The target is the DUF4873 domain-containing protein from Yinghuangia seranimata.

Target sequence: MENYAGTATILAGGTSYPCTAELVAAEFGAGGTAEWGGRLSVEDPDTAWAVTDAADPHVRLDGGEGPFTVAEVEGDTVLRIVGAGPVPWRT

Starting nanobody, numbered sequentially along the chain: QVQLVESGGGLVQVGGSLRLSCVVSGSVSSLFFMGWYRQAPGKRREMVADIAGDDFTSYAGSVKGRFTISRDNAKKTSYLQMNNVKPEDTGVYYCRLLTRNDYWGQGTQVTVSS

The predicted pose of the binder on its target:
Amino acid sequence: MENYAGTATILAGGTSYPCTAELVAAEFGAGGTAEWGGRLSVEDPDTAWAVTDAADPHVRLDGGEGPFTVAEVEGDTVLRIVGAGPVPWRT
Amino acid sequence: QVQLVESGGGLVQVGGSLRLSCVVSGSVSSLFFMGWYRQAPGKRREMVADIAGDDFTSYAGSVKGRFTISRDNAKKTSYLQMNNVKPEDTGVYYCRLLTRNDYWGQGTQVTVSS
């Protein structure tokens, strides 16, 4: 199992927001596509709202960036996310 | 047609143990996020445990150290091992599969008696 823990940047609605990411990735099945997701912690509830309301948010990490959907907001400032496409902290 | 079917609920004595199972049937894009939630009558549904990938787990504070979530990907099954149960653990337990779609089971009743 592969994970990322550290600082990151949310790109949403043309604005950048700092966040802390705790993400995990795993591959399922033979030759399967990697799945990734986890939690993004933002600085305040207004930021969480803005990201949740955005049409196509991405998270940028030290290895690249990837799109995600917000599944749930926990405790006003933590976004539970499901990622799409390639795992962004690997090539 | 995706279905989540919980099993293993029932009556258990305070301090006892119970194991819940949730089997996913049908075609899903991912089994990456699976979880267990519970709801007592008149209360909001609350998260109990979830698991991402093979073993990235999170627990509600009220169950940490007593409950363990696990999964068997070959069987498309999630498990919740409930140890040292308390009266406040009584409720309907729901399995959740979170992909880009949000799937829920119909629930299984757990009743803790003294």

All structures and binding outcomes here are computed predictions, with no measured affinities behind them.

The first design carries Ala52→Pro in CDR2 and is predicted to match the parent sequence, here the starting nanobody. Ala52 only grazes the target's Met1 and Val24, and proline sits just as lightly against Val24 and Arg39. The binder shifts, gaining hydrogen bonds to the target's Glu35 and Asn3 but losing packing on Phe28 and Met1. These trades may cancel, and the change is not kept.

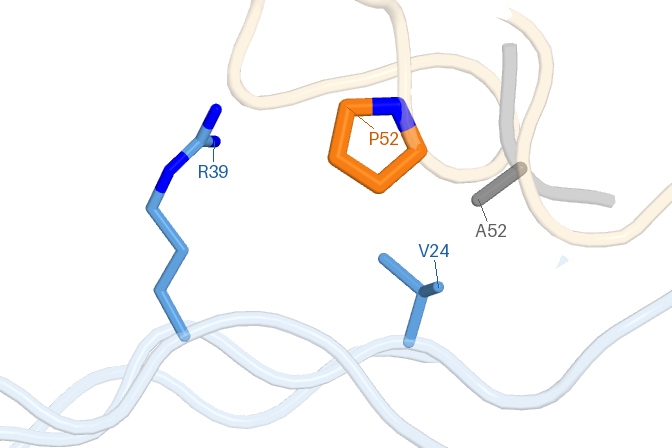
Ala52→Pro near Val24 and Arg39, with the old side chain in gray, the new one in orange and target residues in blue. In every panel, a dashed line is a polar contact in that particular model; only those that persist from model to model count as bonds in the text.

The variant with Phe32→Ser in CDR1 and Arg100→His in CDR3 is predicted to bind less avidly than the parent sequence. Phe32 covers the target's Val24, Ala25, Ala26, Phe28, Glu35 and Trp36, whereas Arg100 only brushes Thr69 and Ala84. The variant finds no reliable pose. Losing the broad phenyl contact is the likelier cause, though the two changes cannot be separated.

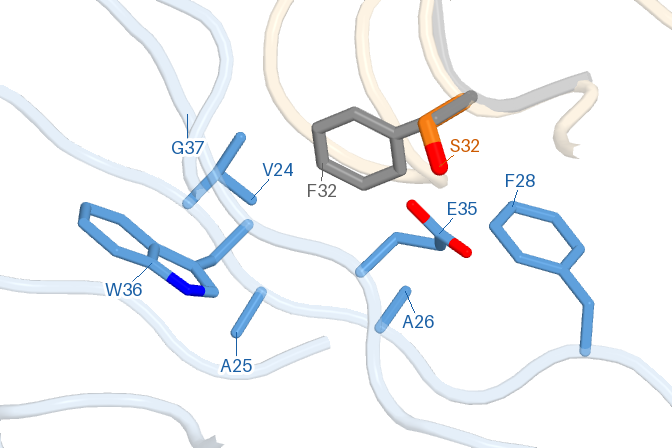
Phe32→Ser, laid onto the earlier pose, with the target's Val24, Ala26, Phe28, Glu35 and Trp36.

Applied to the parent sequence, Asp50→Gln in CDR2 with Leu98→Met in CDR3 is predicted to disfavor binding. Asp50 forms salt bridges with the target's Arg39 and Arg80, and Leu98 rests on Ala71 and Val82. Glutamine removes the charge, while methionine replaces a branched side chain with a more flexible one. Either could matter, and the design cannot be placed on the target with confidence.

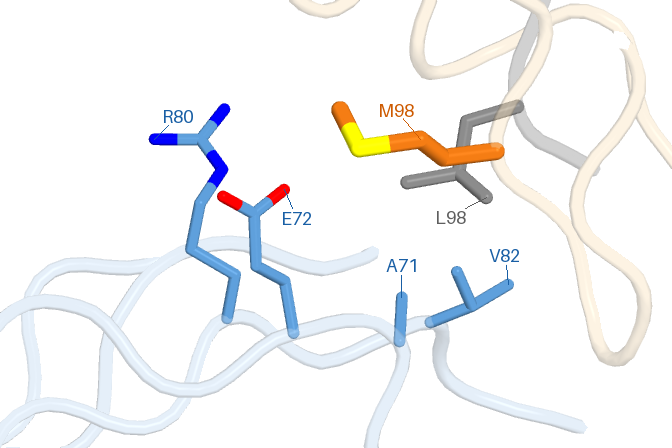
Leu98→Met with the target's Ala71, Glu72, Arg80 and Val82.

Together, Phe33→Thr in CDR1 and Asp50→Glu are expected to destabilize the complex. Phe33 lies against the target's Gly37, where the lack of a side chain lets a ring approach the backbone. Threonine covers much less surface, and glutamate keeps the charge but may carry it too far for the target's arginines. No dependable pose emerges to tell these effects apart.

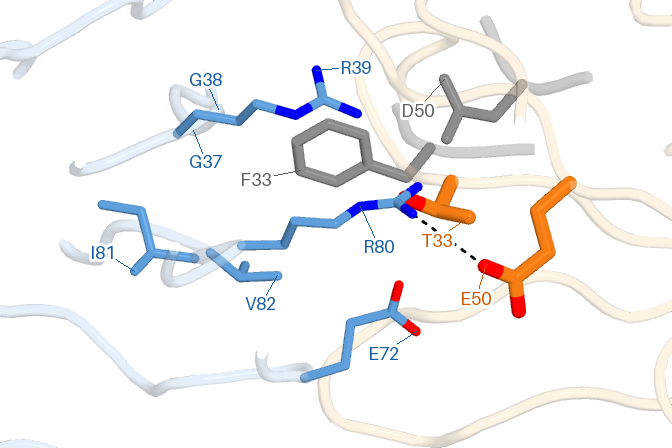
Phe33→Thr and Asp50→Glu with the target's Gly37, Arg39, Arg80 and Val82.

Introducing Phe33→Arg alone lowers the binder's predicted affinity. The ring on the target's Gly37 gives way to a long, positively charged side chain, and the binding mode becomes uncertain. Arginine probably packs less well here and may be repelled by the target's Arg39 and Arg80. The starting nanobody remains the parent sequence.

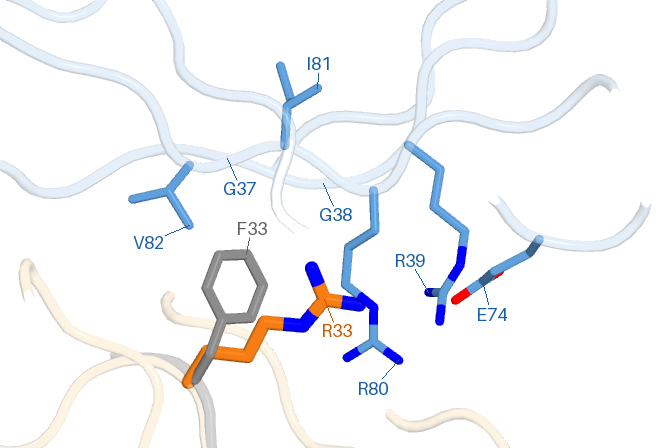
Phe33→Arg, laid onto the earlier pose, with the target's Gly37, Arg39, Glu74 and Arg80.

The next design carries Thr57→Ile in CDR2 and is predicted to outperform the parent sequence. Thr57 has no lasting contact, and isoleucine only skims the target's Arg39 and Arg80, so direct packing explains little. The gain may come from the accompanying shift in pose: Phe33 moves from the target's Gly37 to Ala71, framework Tyr37 hydrogen-bonds to Glu72, and Phe56 trades Met1 for Glu22. Asp50 gives up its salt bridge to the target's Arg39. This design becomes the parent sequence.

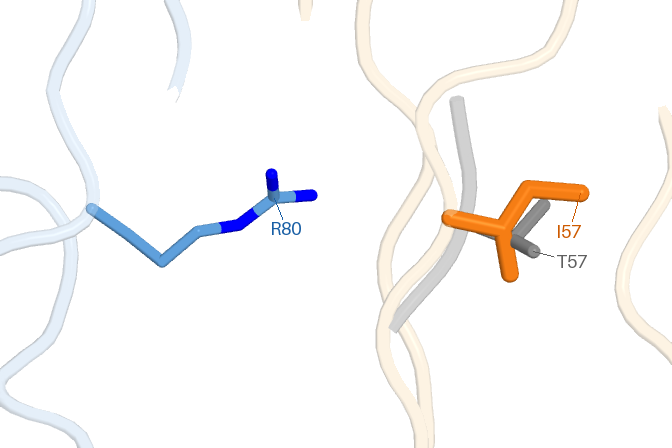
Thr57→Ile near the target's Arg80, with the old binder laid onto the new pose.

The variant with Phe32→Met and, in CDR2, Asp54→Gly is expected to bind about as well as the parent sequence. Methionine keeps the ring's contacts with the target's Glu35, Trp36 and Gly37 and exchanges Phe28 for Val24, suggesting that another sizeable nonpolar side chain can serve. Gly54 loses only a glancing contact with the target's Phe28. As the pose shifts, Ser29 engages Phe28 and Glu35, while Phe33 leaves Ala71 and Val82 for Arg80. Neither change is kept.

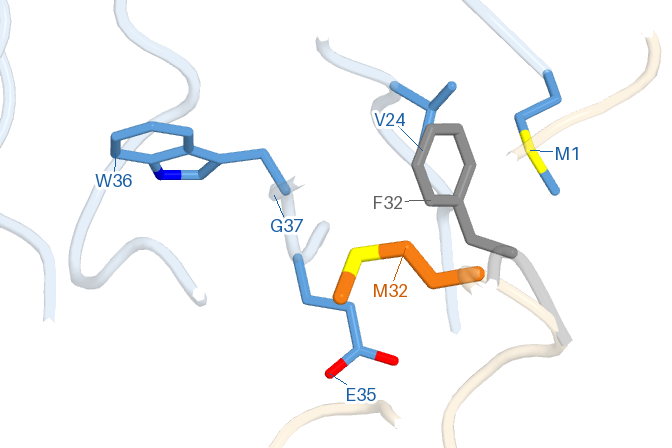
Phe32→Met with the target's Val24, Glu35, Trp36 and Gly37, the old binder laid onto the new pose.

Applied to the parent sequence, Phe32→Asn is predicted to disfavor binding strongly. The phenyl ring packs against the target's Phe28, Glu35, Trp36 and Gly37, and with asparagine no credible pose remains. A short amide probably covers too little of this patch, and burying it costs hydrogen bonds to water.

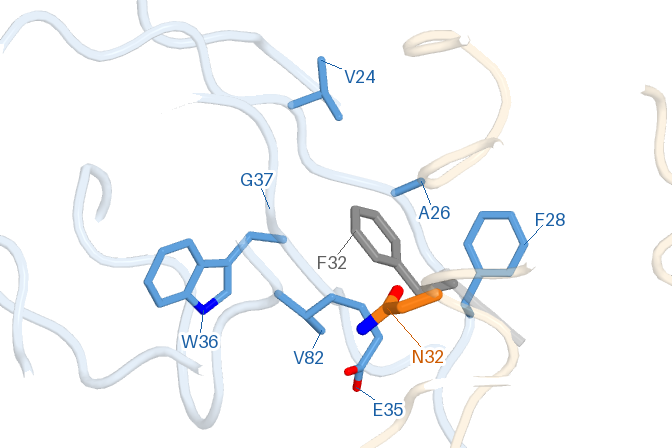
Phe32→Asn, laid onto the earlier pose, with the target's Val24, Phe28, Glu35, Trp36 and Gly37.

The change Phe32→Gln is expected to destabilize the complex severely. It gives up the same ring contacts and again leaves the pose unresolved. Glutamine is close to methionine in length, so the contrast with the Met32 design suggests that reach is not enough and that the side chain should be nonpolar.

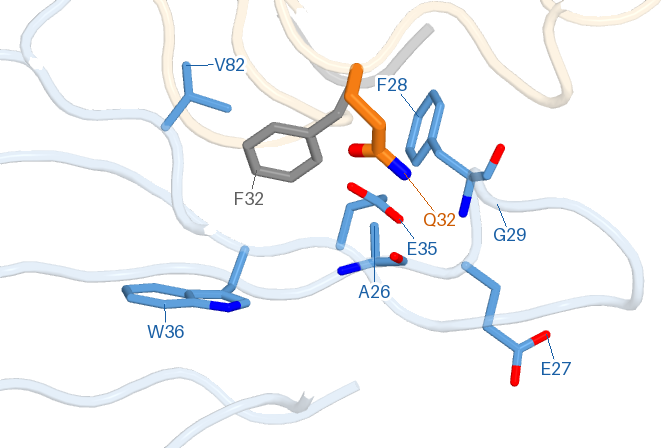
Phe32→Gln, laid onto the earlier pose, with the target's Ala26, Phe28, Glu35 and Trp36.

Introducing Ala52→Ile raises the binder's predicted affinity. Alanine scarcely reaches the target's Val24 and Arg80, whereas isoleucine packs against Gly37, Gly38 and Arg80, apparently filling the room that the glycines leave. Ser30 also gains packing on the target's Phe28, and Asp50 on Arg80. These gains seem to outweigh the loss of Phe56's packing on Arg80 and Ser58's hydrogen bond to Arg39. The change joins Ile57 in the parent sequence.

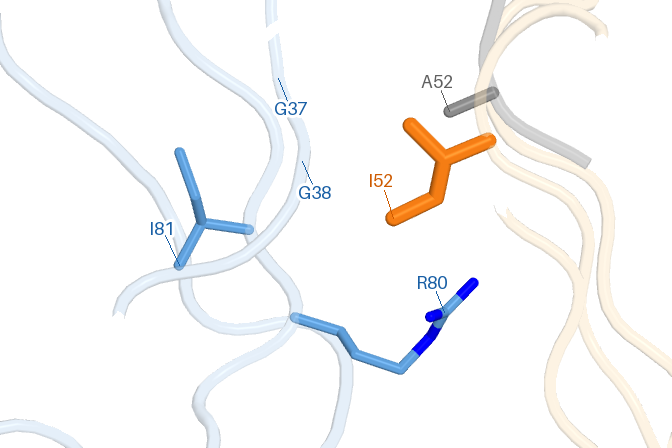
Ala52→Ile with the target's Gly37, Gly38, Arg80 and Ile81.

A design with Ser29→Asp in CDR1 is predicted to underperform the parent sequence. Serine lightly touches the target's Phe28 and Glu35, and aspartate holds no consistent contact. So small a loss explains little by itself, but repulsion between the new carboxylate and Glu35 is a plausible contributor.

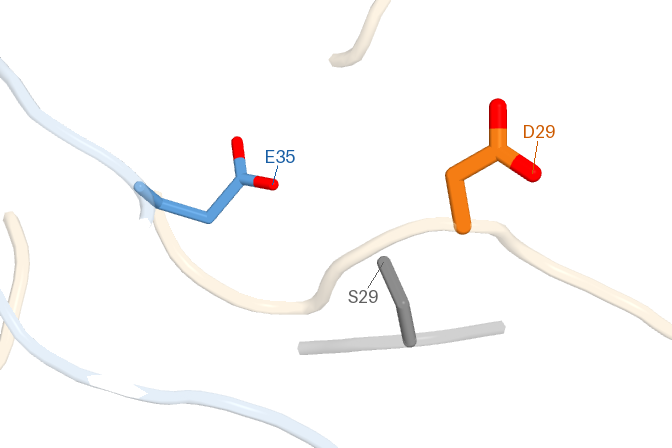
Ser29→Asp near the target's Glu35.

The Phe32→His variant is predicted to bind less avidly than the parent sequence. Phenylalanine here spans the target's Val24, Ala26, Phe28, Glu35, Trp36 and Gly37, but histidine packs only on Met1 and Val24. The binder moves, restoring Asp50's salt bridge to Arg39 while pulling Phe33 off Ala71 and Val82, and Ser30 off Phe28. Aromaticity evidently does not suffice when the ring is smaller and more polar.

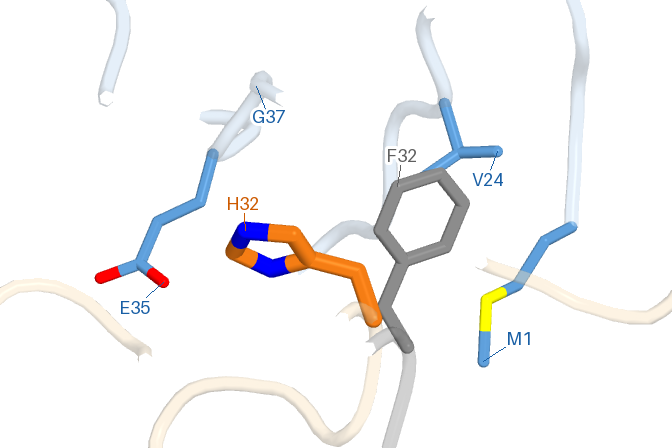
Phe32→His with the target's Met1, Val24, Glu35 and Gly37, the old binder laid onto the new pose.

Applied on its own, Asp50→Gln is predicted to disfavor binding heavily. Asp50 both packs against the target's Arg80 and forms a salt bridge with it. Glutamine is longer and neutral, and the design has no trustworthy pose. This points to the value of a short acidic side chain, and suggests that Gln50 could account for the earlier loss alongside Met98.

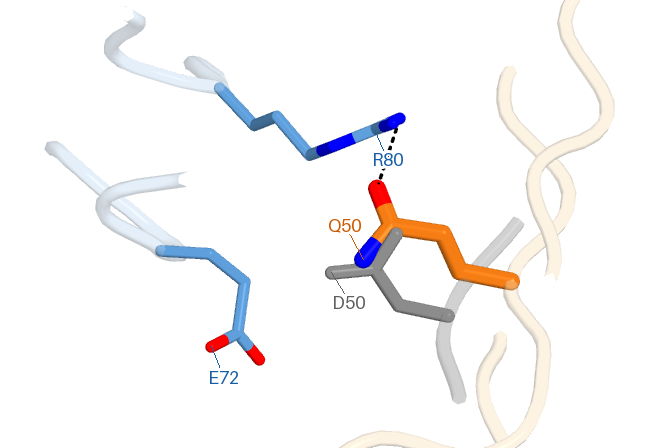
Asp50→Gln with the target's Glu72 and Arg80.

In CDR2, Phe56→Lys is expected to destabilize the complex greatly. Phe56 packs across the target's Glu22, Leu23, Val24, Gly38 and Arg39 and makes a backbone hydrogen bond to Arg80. With lysine the binder cannot be positioned reliably. Although lysine could in principle pair with Glu22, it lacks the ring's flat face and would bring positive charge close to the target's arginines.

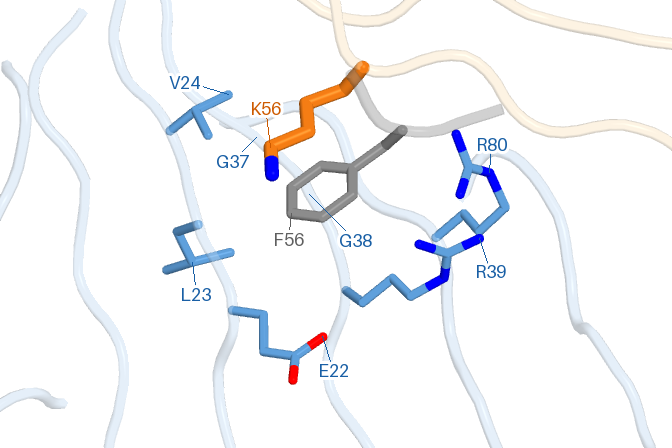
Phe56→Lys with the target's Glu22, Val24, Gly38, Arg39 and Arg80.

Introducing Ile52→Val and Ile57→Glu together lowers the predicted affinity. Valine, one carbon smaller, keeps the target's Gly37 but loses Gly38 and Arg80. Glutamate only grazes Arg39 and Arg80, as Ile57 does, and forms no salt bridge. The packing that Ser30 and Asp50 gained with Ile52 also disappears. Underfilling at position 52 fits these losses, though Glu57 may share the responsibility.

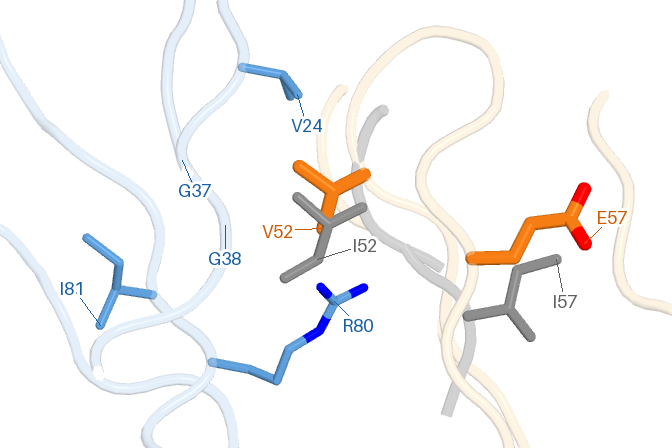
Ile52→Val and Ile57→Glu with the target's Val24, Gly37, Gly38 and Arg80.

A design with Ile52→Tyr is predicted to fall far behind the parent sequence. Tyrosine loses the target's Gly37 but packs on Val24, Gly38, Arg39 and Arg80, and hydrogen-bonds to Arg80. The pose shifts, however, and Phe33 leaves the target's Ala71 and Val82 while Tyr37 loses its packing on Glu72. The ring is probably too bulky, making local contacts at the expense of the wider fit.

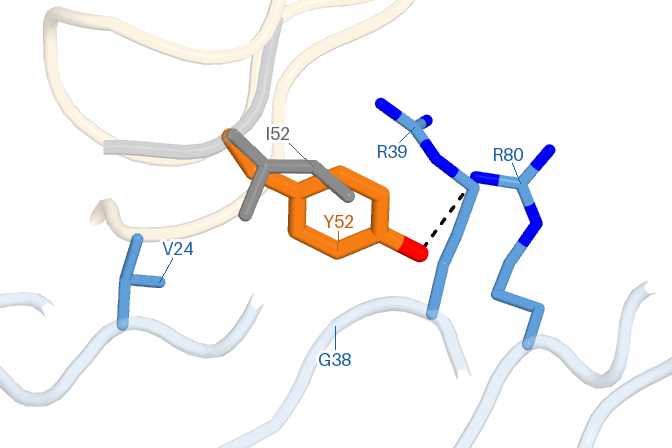
Ile52→Tyr with the target's Val24, Gly38, Arg39 and Arg80, the old binder laid onto the new pose.

The Asp50→Trp variant is expected to bind much less avidly than the parent sequence. A large, neutral indole replaces the carboxylate paired with the target's Arg80, and no convincing pose results. Tryptophan can stack on arginine, but here that apparently cannot make up for the lost charge and added bulk.

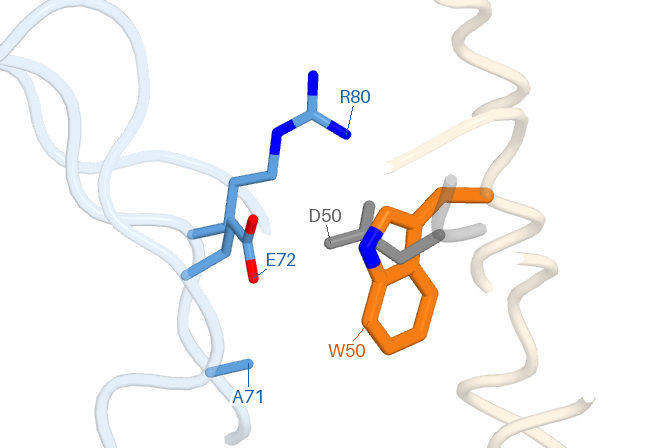
Asp50→Trp with the target's Ala71, Glu72 and Arg80.

Applied to the parent sequence, Phe33→Tyr with Arg100→Gly is predicted to favor binding. Tyrosine preserves the ring's packing on the target's Ala71 and Val82, and glycine gives up only a faint contact with Ala84. The binder's Arg96 loses its salt bridge to Glu72. The contacts do not explain the gain, and neither change can be credited alone. Both are carried into the parent sequence.

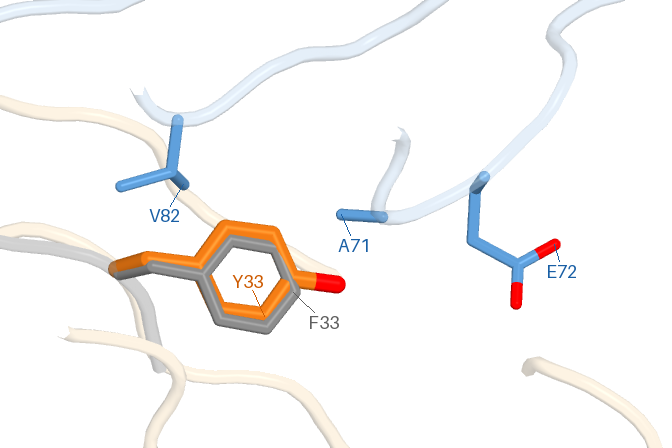
Phe33→Tyr with the target's Ala71, Glu72 and Val82.

Together, Tyr33→Lys and Ile52→Arg are expected to destabilize the complex sharply. Tyr33 sits on the target's Ala71 and Val82, and Ile52 on Gly37, Gly38 and Arg80. With both replaced, the pose is indeterminate. Lost nonpolar packing and added positive charge near Arg80 are both plausible causes, and neither change is kept.

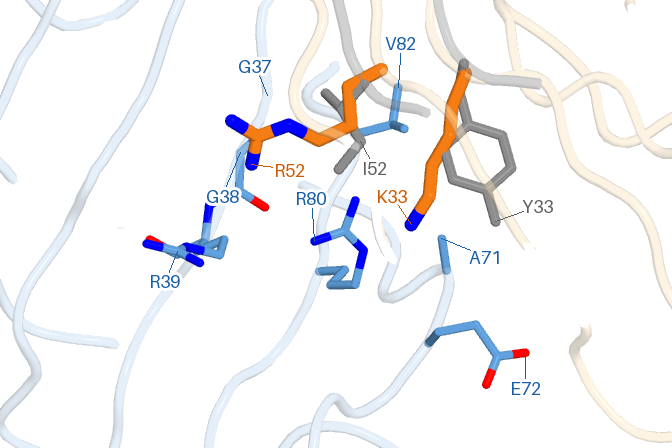
Ile52→Arg and Tyr33→Lys, laid onto the earlier pose, with the target's Gly37, Gly38, Ala71, Arg80 and Val82.

The best design overall combines Phe33→Tyr, Ala52→Ile, Thr57→Ile and Arg100→Gly. It is predicted to bind far better than the starting nanobody, with a confidently modelled interface.

Final sequence: QVQLVESGGGLVQVGGSLRLSCVVSGSVSSLFYMGWYRQAPGKRREMVADIIGDDFISYAGSVKGRFTISRDNAKKTSYLQMNNVKPEDTGVYYCRLLTGNDYWGQGTQVTVSS

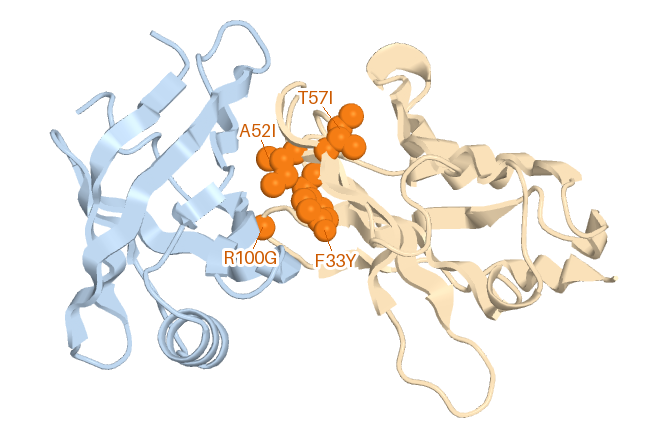
The whole final complex, with the target in pale blue, the binder in pale orange and the side chains that differ from the start as orange spheres.

The predictions favor a binder that lays nonpolar side chains across the target's strands and pairs an acid with its Arg80. Binder position 32 needs a large hydrophobic residue over Val24, Ala26 and Glu35 to Gly37: phenylalanine, or perhaps methionine, tried only alongside Gly54. Position 33 suits an aromatic ring on Ala71 and Val82. Position 52 favors isoleucine against Gly37, Gly38 and Arg80, where smaller residues make less contact and tyrosine disturbs the fit. Position 56 favors phenylalanine over Glu22, Val24, Gly38 and Arg39, and position 50 favors aspartate facing Arg80. Ile57 is also favored, though its effect appears indirect.

Around this core, the binder's Ser29 and Ser30 meet the target's Phe28, with Ser30 hydrogen-bonding to Glu35. Tyr37 and Met47 engage the target's Glu72, Arg96 hydrogen-bonds to the backbone of Ala71, and Leu98 covers Thr69, Ala71 and Val82. Most of these supporting positions were never varied alone.

The predictions argue against polar residues at binder position 32, aspartate at 29, and neutral or bulky replacements for Asp50. They also argue against positive charge at 33 and 56, and possibly at 52, all near the target's Arg39 and Arg80.